# Nanobody mutations at the surface of a DUF6916 protein

The target was a DUF6916 family protein from Pseudoalteromonas, possibly a single domain of it.

Target sequence: MDILKREEIDSLINENLILIDPEGTQVELKVVEVESTILNGDEWDSFHVILEGTEAFHVPQGTYKFAHEKLGEIDMFMSPNSQTEYEIVVSRKRDA

Starting nanobody (VHH) sequence: EVQLVESGGGLVQAGGSLRLSCVASGITLDYGLLAWYRQPPGNERDWVATIFIDRTYYADSVKGRFTVSRDNAKNTLYLQMNSLEPEDTATYYCWDQAEQIWGQGTLVTVSS

The site spanned target strands bearing Trp44, Thr63, Phe77, Ser79, Val89 and Ser91 to Lys93, along with loop residues such as Leu39, Glu43 and Gln61. Numbering runs sequentially along each chain and follows no antibody scheme.

All structures and effects on binding were computational calls, drawn from a model's assessment of the interface without any measurement. Each variant mutated the current lead, the best nanobody so far, and was compared with it. Mutations were carried forward only when a variant became the lead.

## p.Leu33Ala

In the nanobody's CDR1, Leu33 rested against target Phe77. Shortening it to alanine was expected to reduce affinity greatly, and the model could not place the variant reliably. A methyl group was probably too small to replace leucine's hydrophobic bulk.

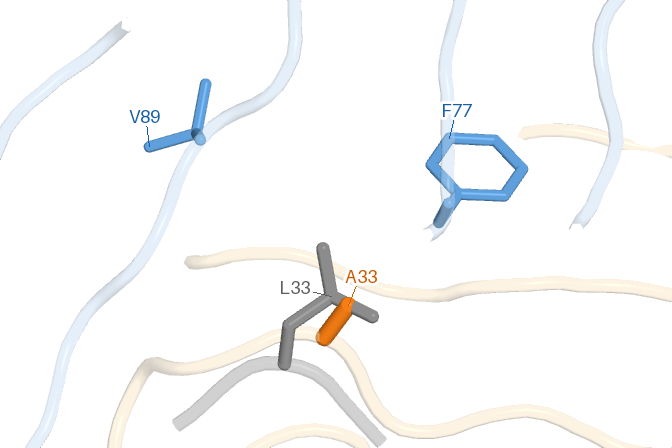
p.Leu33Ala near target Phe77 and Val89, with the old side chain gray, the new one orange and target residues blue. Here and below, any dashes link polar atoms that lie close in one sampled model; a bond that most other predictions lack is treated as absent in the text.

## p.Tyr31Gly + p.Leu34Met

In CDR1, Tyr31 lay against target Leu39 and Trp44 and made a backbone hydrogen bond to target Ser91, while Leu34 had no lasting contact. The variant ranked better and became the current lead.

Gly31 only grazed target Leu39, and Met34 stayed out of contact. Nanobody Asp30 gained a hydrogen bond to target Trp44, despite approaching the similarly charged target Glu43. Nanobody Phe52 shifted from target Ser91 toward Thr37, and nanobody Leu33 left target Phe77. Removing the ring may have let CDR1 resettle, although neither mutation was tested alone.

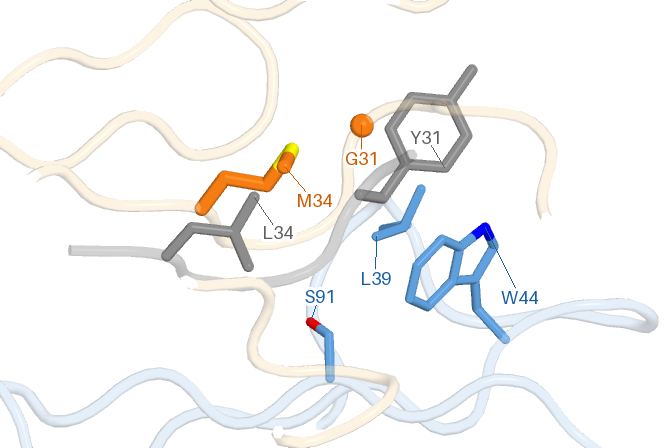
p.Tyr31Gly + p.Leu34Met with target Leu39, Trp44 and Ser91.

## p.Tyr57Phe + p.Glu99Ala

Tyr57 in CDR2 contacted target Gln61, Phe77 and Ser79, whereas Glu99 in CDR3 had no regular partner. The pair was predicted to be very harmful. Phe57 merely brushed target Gln61, Ala99 made no steady contact, and CDR3 lost packing elsewhere. The tyrosine hydroxyl may have helped seat the ring, though losing the glutamate could also have mattered.

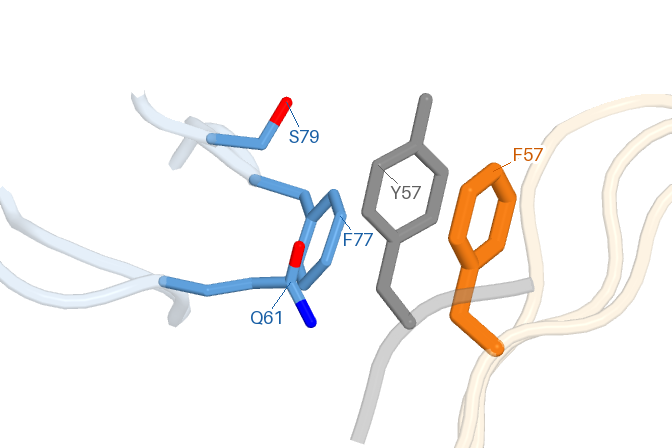
p.Tyr57Phe with target Gln61, Phe77 and Ser79.

## p.Thr50Phe

Thr50 in CDR2 sat against target Phe77. Phenylalanine here was expected to enhance affinity, and the variant became the current lead. Its ring reached both Thr63 and Phe77 of the target. Fuller coverage of this aromatic patch probably outweighed the losses, which included the hydrogen bond from nanobody Tyr37 to target Thr63.

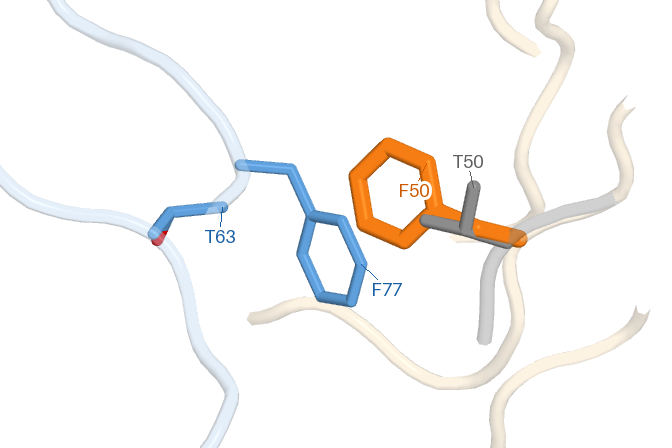
p.Thr50Phe with target Thr63 and Phe77.

## p.Gly32Phe + p.Tyr57Trp

Gly32 in CDR1 lightly touched target Leu39, Trp44 and Ser91, and Tyr57 leaned on target Phe77 and Ser79. This variant ranked lower. Phe32 packed against the glycine's neighbors, while Trp57 added target Gln61 and hydrogen-bonded to target Ser79. However, nanobody Asp30 lost its hold on target Trp44, suggesting that the added bulk displaced a useful interaction.

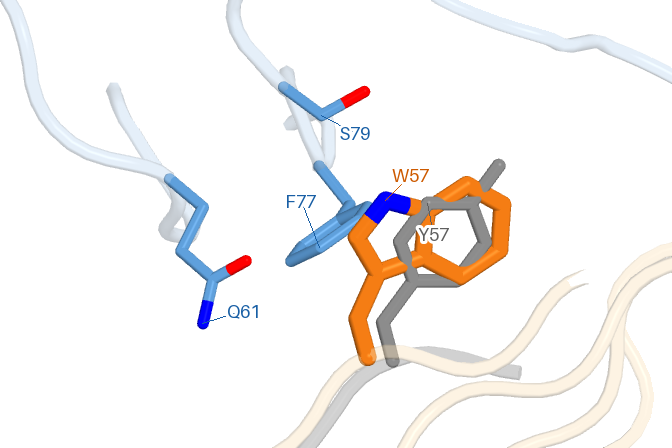
p.Tyr57Trp with target Gln61, Phe77 and Ser79.

## p.Leu33Met + p.Ile53Ala

Leu33 now only skimmed target Val89 and Ser91, as Ile53 in CDR2 did target Ile38 and Leu39. Together the mutations ranked far worse. Met33 packed against target Val89, while Ala53 fell out of contact. These small changes did not explain so large a drop.

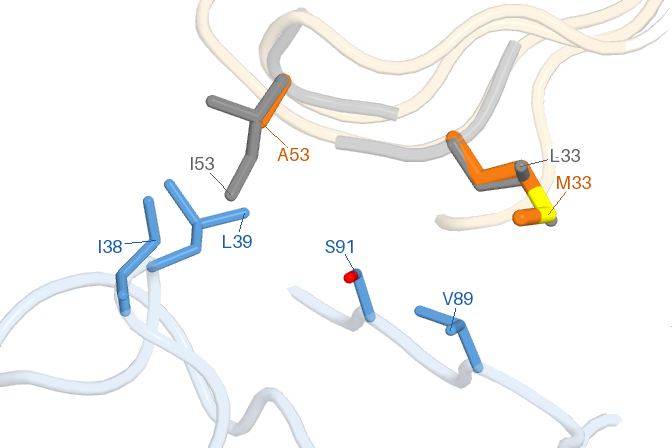
p.Leu33Met + p.Ile53Ala with target Ile38, Leu39, Val89 and Ser91.

## p.Gly31Glu + p.Gly32Lys

Both glycines sat at the edge of target Leu39, with Gly32 also near target Trp44 and Ser91. A large loss of affinity was predicted, and no dependable binding arrangement emerged. Long charged side chains may have been hard to accommodate beside these largely nonpolar residues.

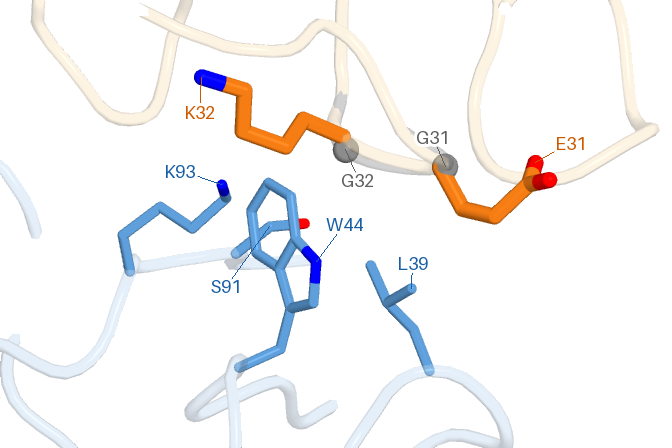
p.Gly31Glu + p.Gly32Lys laid onto the earlier design's pose, with target Leu39, Trp44, Ser91 and Lys93.

## p.Thr28Glu + p.Leu33Asn

Thr28 in CDR1 made glancing contact with target Lys93, as Leu33 did with target Val89 and Ser91. The variant ranked much lower. Glu28 formed a salt bridge with target Lys93, and Asn33 hydrogen-bonded to target Ser91 and the Val89 backbone. Meanwhile, nanobody Asp30 lost its bond to target Trp44, and nanobody Arg55 its salt bridge with target Glu87. The new polar pairs apparently did not compensate.

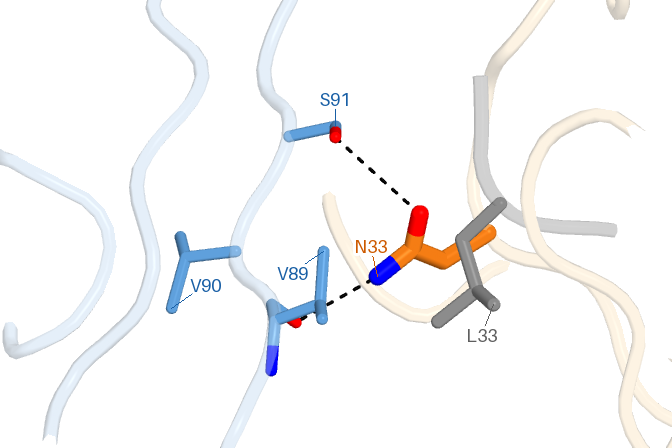
p.Leu33Asn with target Val89, Val90 and Ser91.

## p.Gly32Trp

Gly32, at the fringe of target Leu39, Trp44 and Ser91, was replaced alone by tryptophan. This was predicted to be very harmful, leaving the complex poorly defined. The indole probably needed more room than was available.

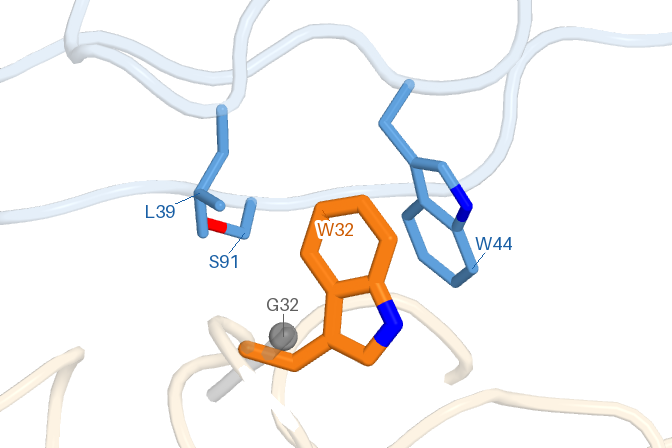
p.Gly32Trp with target Leu39, Trp44 and Ser91.

## p.Ala98Trp

Ala98 in CDR3 nestled against target Trp44. With tryptophan there, the design ranked far lower and had no convincing placement on the target. A position where a methyl group already made contact likely had little space for a double ring.

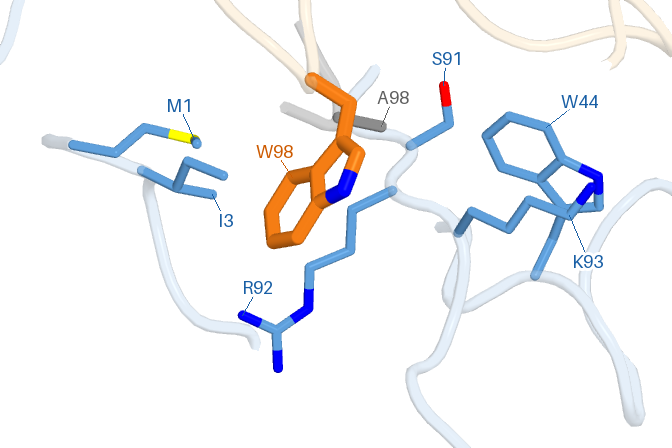
p.Ala98Trp with target residues including Trp44, Arg92 and Lys93.

## p.Gly32Met

Methionine replaced Gly32 and its faint contacts with target Leu39, Trp44 and Ser91. Affinity was expected to fall sharply, and the binding geometry was uncertain. Even a flexible side chain seemed unwelcome, perhaps because the loop needed a backbone shape that glycine adopts easily.

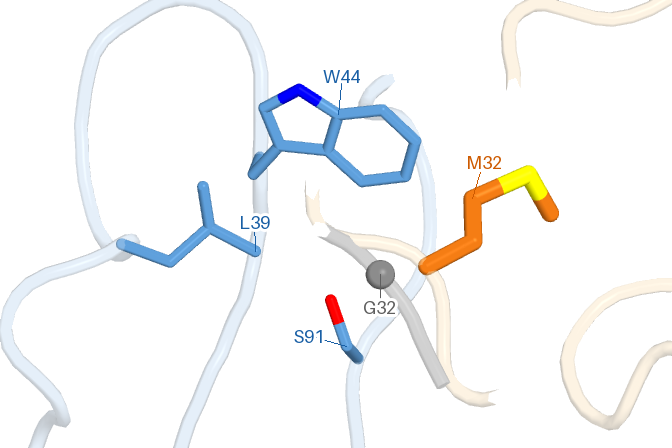
p.Gly32Met with target Leu39, Trp44 and Ser91.

## p.Gly31Leu + p.Phe50Leu

Gly31 grazed target Leu39, and Phe50 covered target Thr63 and Phe77. The double mutant ranked far worse. Leu31 packed against target Leu39, while Leu50 kept target Phe77 but missed Thr63. Losing the aromatic ring was a plausible cost, inseparable here from the added bulk in CDR1.

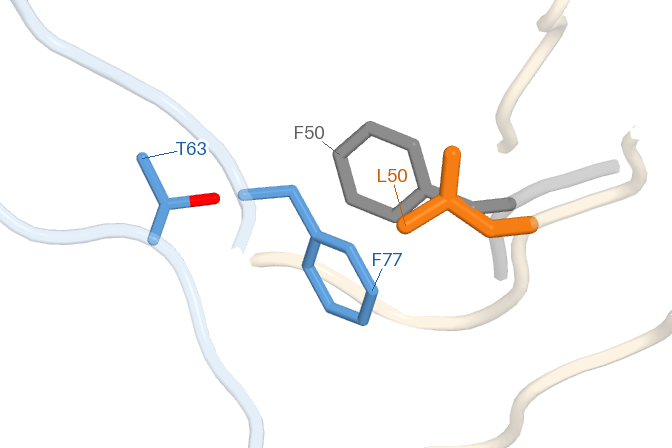
p.Phe50Leu with target Thr63 and Phe77.

## p.Asp30Gln + p.Phe50Met

Asp30 in CDR1 touched target Leu39 and hydrogen-bonded to target Trp44, close to the target's acidic Glu43. Phe50 spanned target Thr63 and Phe77. The combination was predicted to be strongly harmful. Gln30 removed the like-charge pairing and bonded to both target Glu43 and Trp44, but left Leu39. Met50 retained only target Phe77, so reduced packing may have outweighed any electrostatic relief.

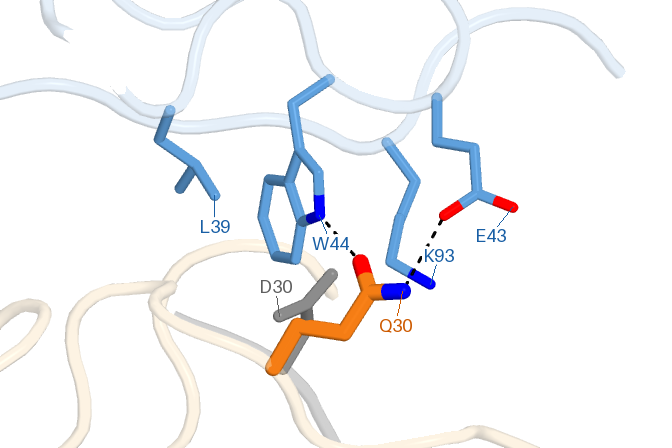
p.Asp30Gln with target Leu39, Glu43, Trp44 and Lys93.

## p.Gly32His

Histidine took the place of Gly32, just within reach of target Leu39, Trp44 and Ser91. The variant ranked much worse, and the model settled on no trustworthy complex. A polar ring presumably met the same limits of space or backbone shape as the other replacements.

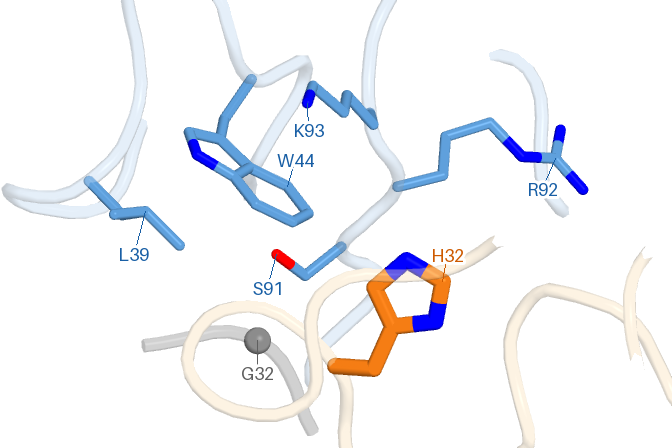
p.Gly32His with target Leu39, Trp44, Ser91, Arg92 and Lys93.

## p.Ile53Val + p.Ala98Ser

Ile53 brushed target Ile38 and Leu39, and Ala98 lay against target Trp44. The pair was predicted to be helpful and became the current lead.

Val53 kept the same light contacts. Ser98 held target Trp44, added Arg92 and hydrogen-bonded to the target's Lys93 backbone. New hydrogen bonds also joined nanobody Thr28 to target Lys93, and nanobody Leu33 and Gln97 to target Ser91. A small hydroxyl-bearing residue plausibly suited this strand's polar groups, although a contribution from valine could not be excluded.

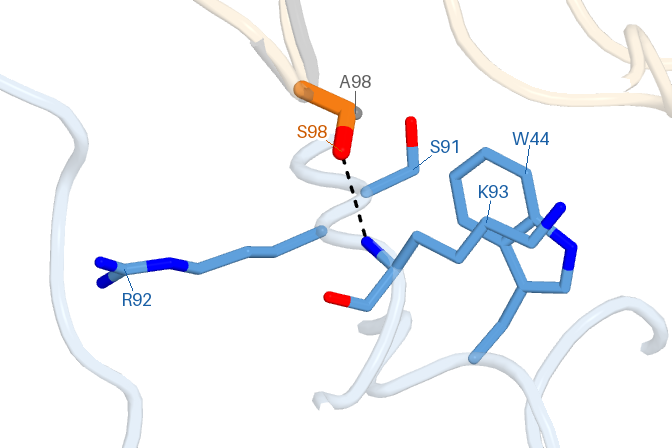
p.Ala98Ser with target Trp44, Ser91, Arg92 and Lys93.

## p.Phe50Leu + p.Tyr57Ala

Both CDR2 rings rested on target Phe77, with Tyr57 also reaching target Ser79. Replacing them was expected to reduce affinity substantially. Leu50 still met target Phe77, but Ala57 only skimmed target Gln61, and the bonds from nanobody Leu33 and Gln97 to target Ser91 disappeared. The rings may have helped position the wider interface.

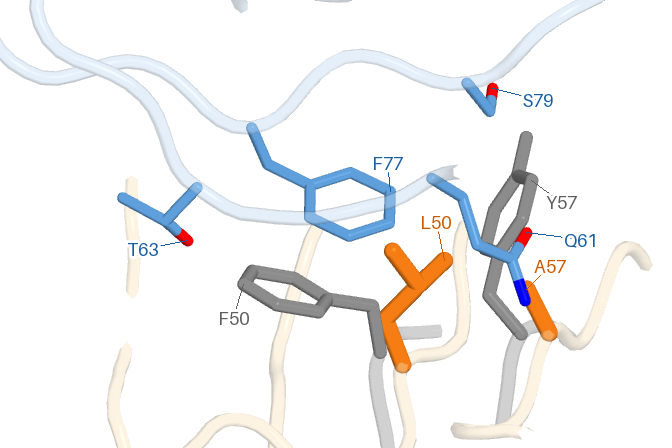
p.Phe50Leu + p.Tyr57Ala with target Gln61, Thr63, Phe77 and Ser79.

## p.Gly31Phe

Gly31 had only marginal contact with target Leu39. The phenylalanine variant ranked lower. Its ring touched target Leu39 and Trp44 only lightly, so it probably cost glycine's backbone freedom for little packing in return.

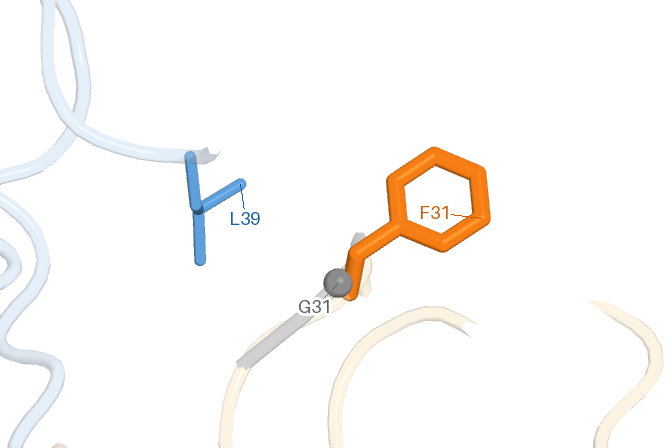
p.Gly31Phe with target Leu39.

## p.Gly31Arg + p.Leu33Val

Gly31 bordered target Leu39, while the Leu33 backbone hydrogen-bonded to target Ser91. This variant ranked worse. Arg31 packed against target Leu39, and Val33 preserved the backbone bond. The contacts offered no clear reason for the decline.

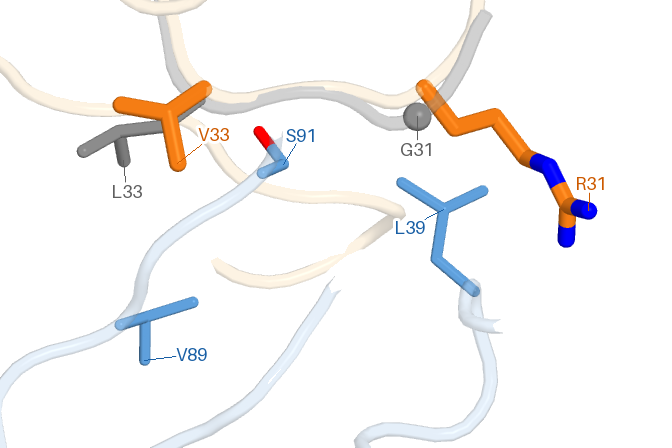
p.Gly31Arg + p.Leu33Val with target Leu39, Val89 and Ser91.

## The final design and what the target favors

The best design carried p.Tyr31Gly + p.Leu34Met + p.Thr50Phe + p.Ile53Val + p.Ala98Ser. It ranked far higher than the starting nanobody, with a confidently predicted interface.

Final sequence: EVQLVESGGGLVQAGGSLRLSCVASGITLDGGLMAWYRQPPGNERDWVAFIFVDRTYYADSVKGRFTVSRDNAKNTLYLQMNSLEPEDTATYYCWDQSEQIWGQGTLVTVSS

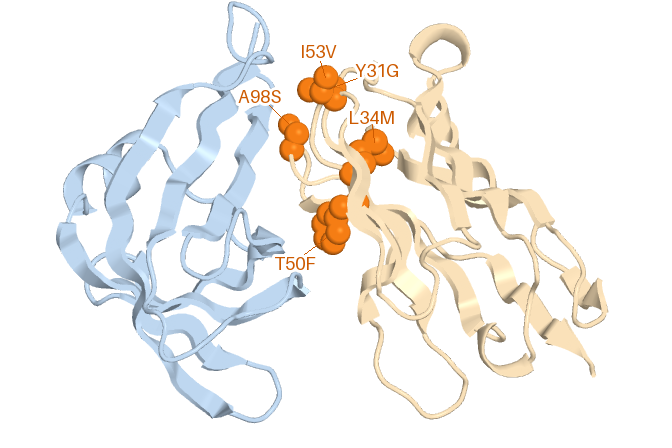
The whole final complex, with the target pale blue, the nanobody pale orange and side chains that differ from the start as orange spheres.

The predictions favored aromatic cover over target Phe77, supplied by nanobody Trp47, Phe50 and Tyr57. Of these, Phe50 had the clearest support, having improved the ranking alone. Nanobody Phe52 covered target Thr37, Leu39 and Val89, while nanobody Arg55 paired with target Glu87 and the nanobody's Tyr58 backbone bonded to target Gln61. Those three positions were never mutated.

Along target Ser91 to Lys93, the preferred design made hydrogen bonds through the backbones of nanobody Thr28 and Leu33, and through Gln97 and Ser98. Position 98 favored a small residue, and position 33 fared best as leucine. Beside target Leu39 and Trp44, the predictions favored nanobody Asp30 followed by two glycines.

The changes to avoid, on this computed evidence, were side chains at nanobody positions 31 and 32, tryptophan at 98, alanine at 33 and removal of the CDR2 rings at 50 and 57, though those removals always came with another mutation. Extra contacts alone were a poor guide, since several variants gained them and still ranked lower.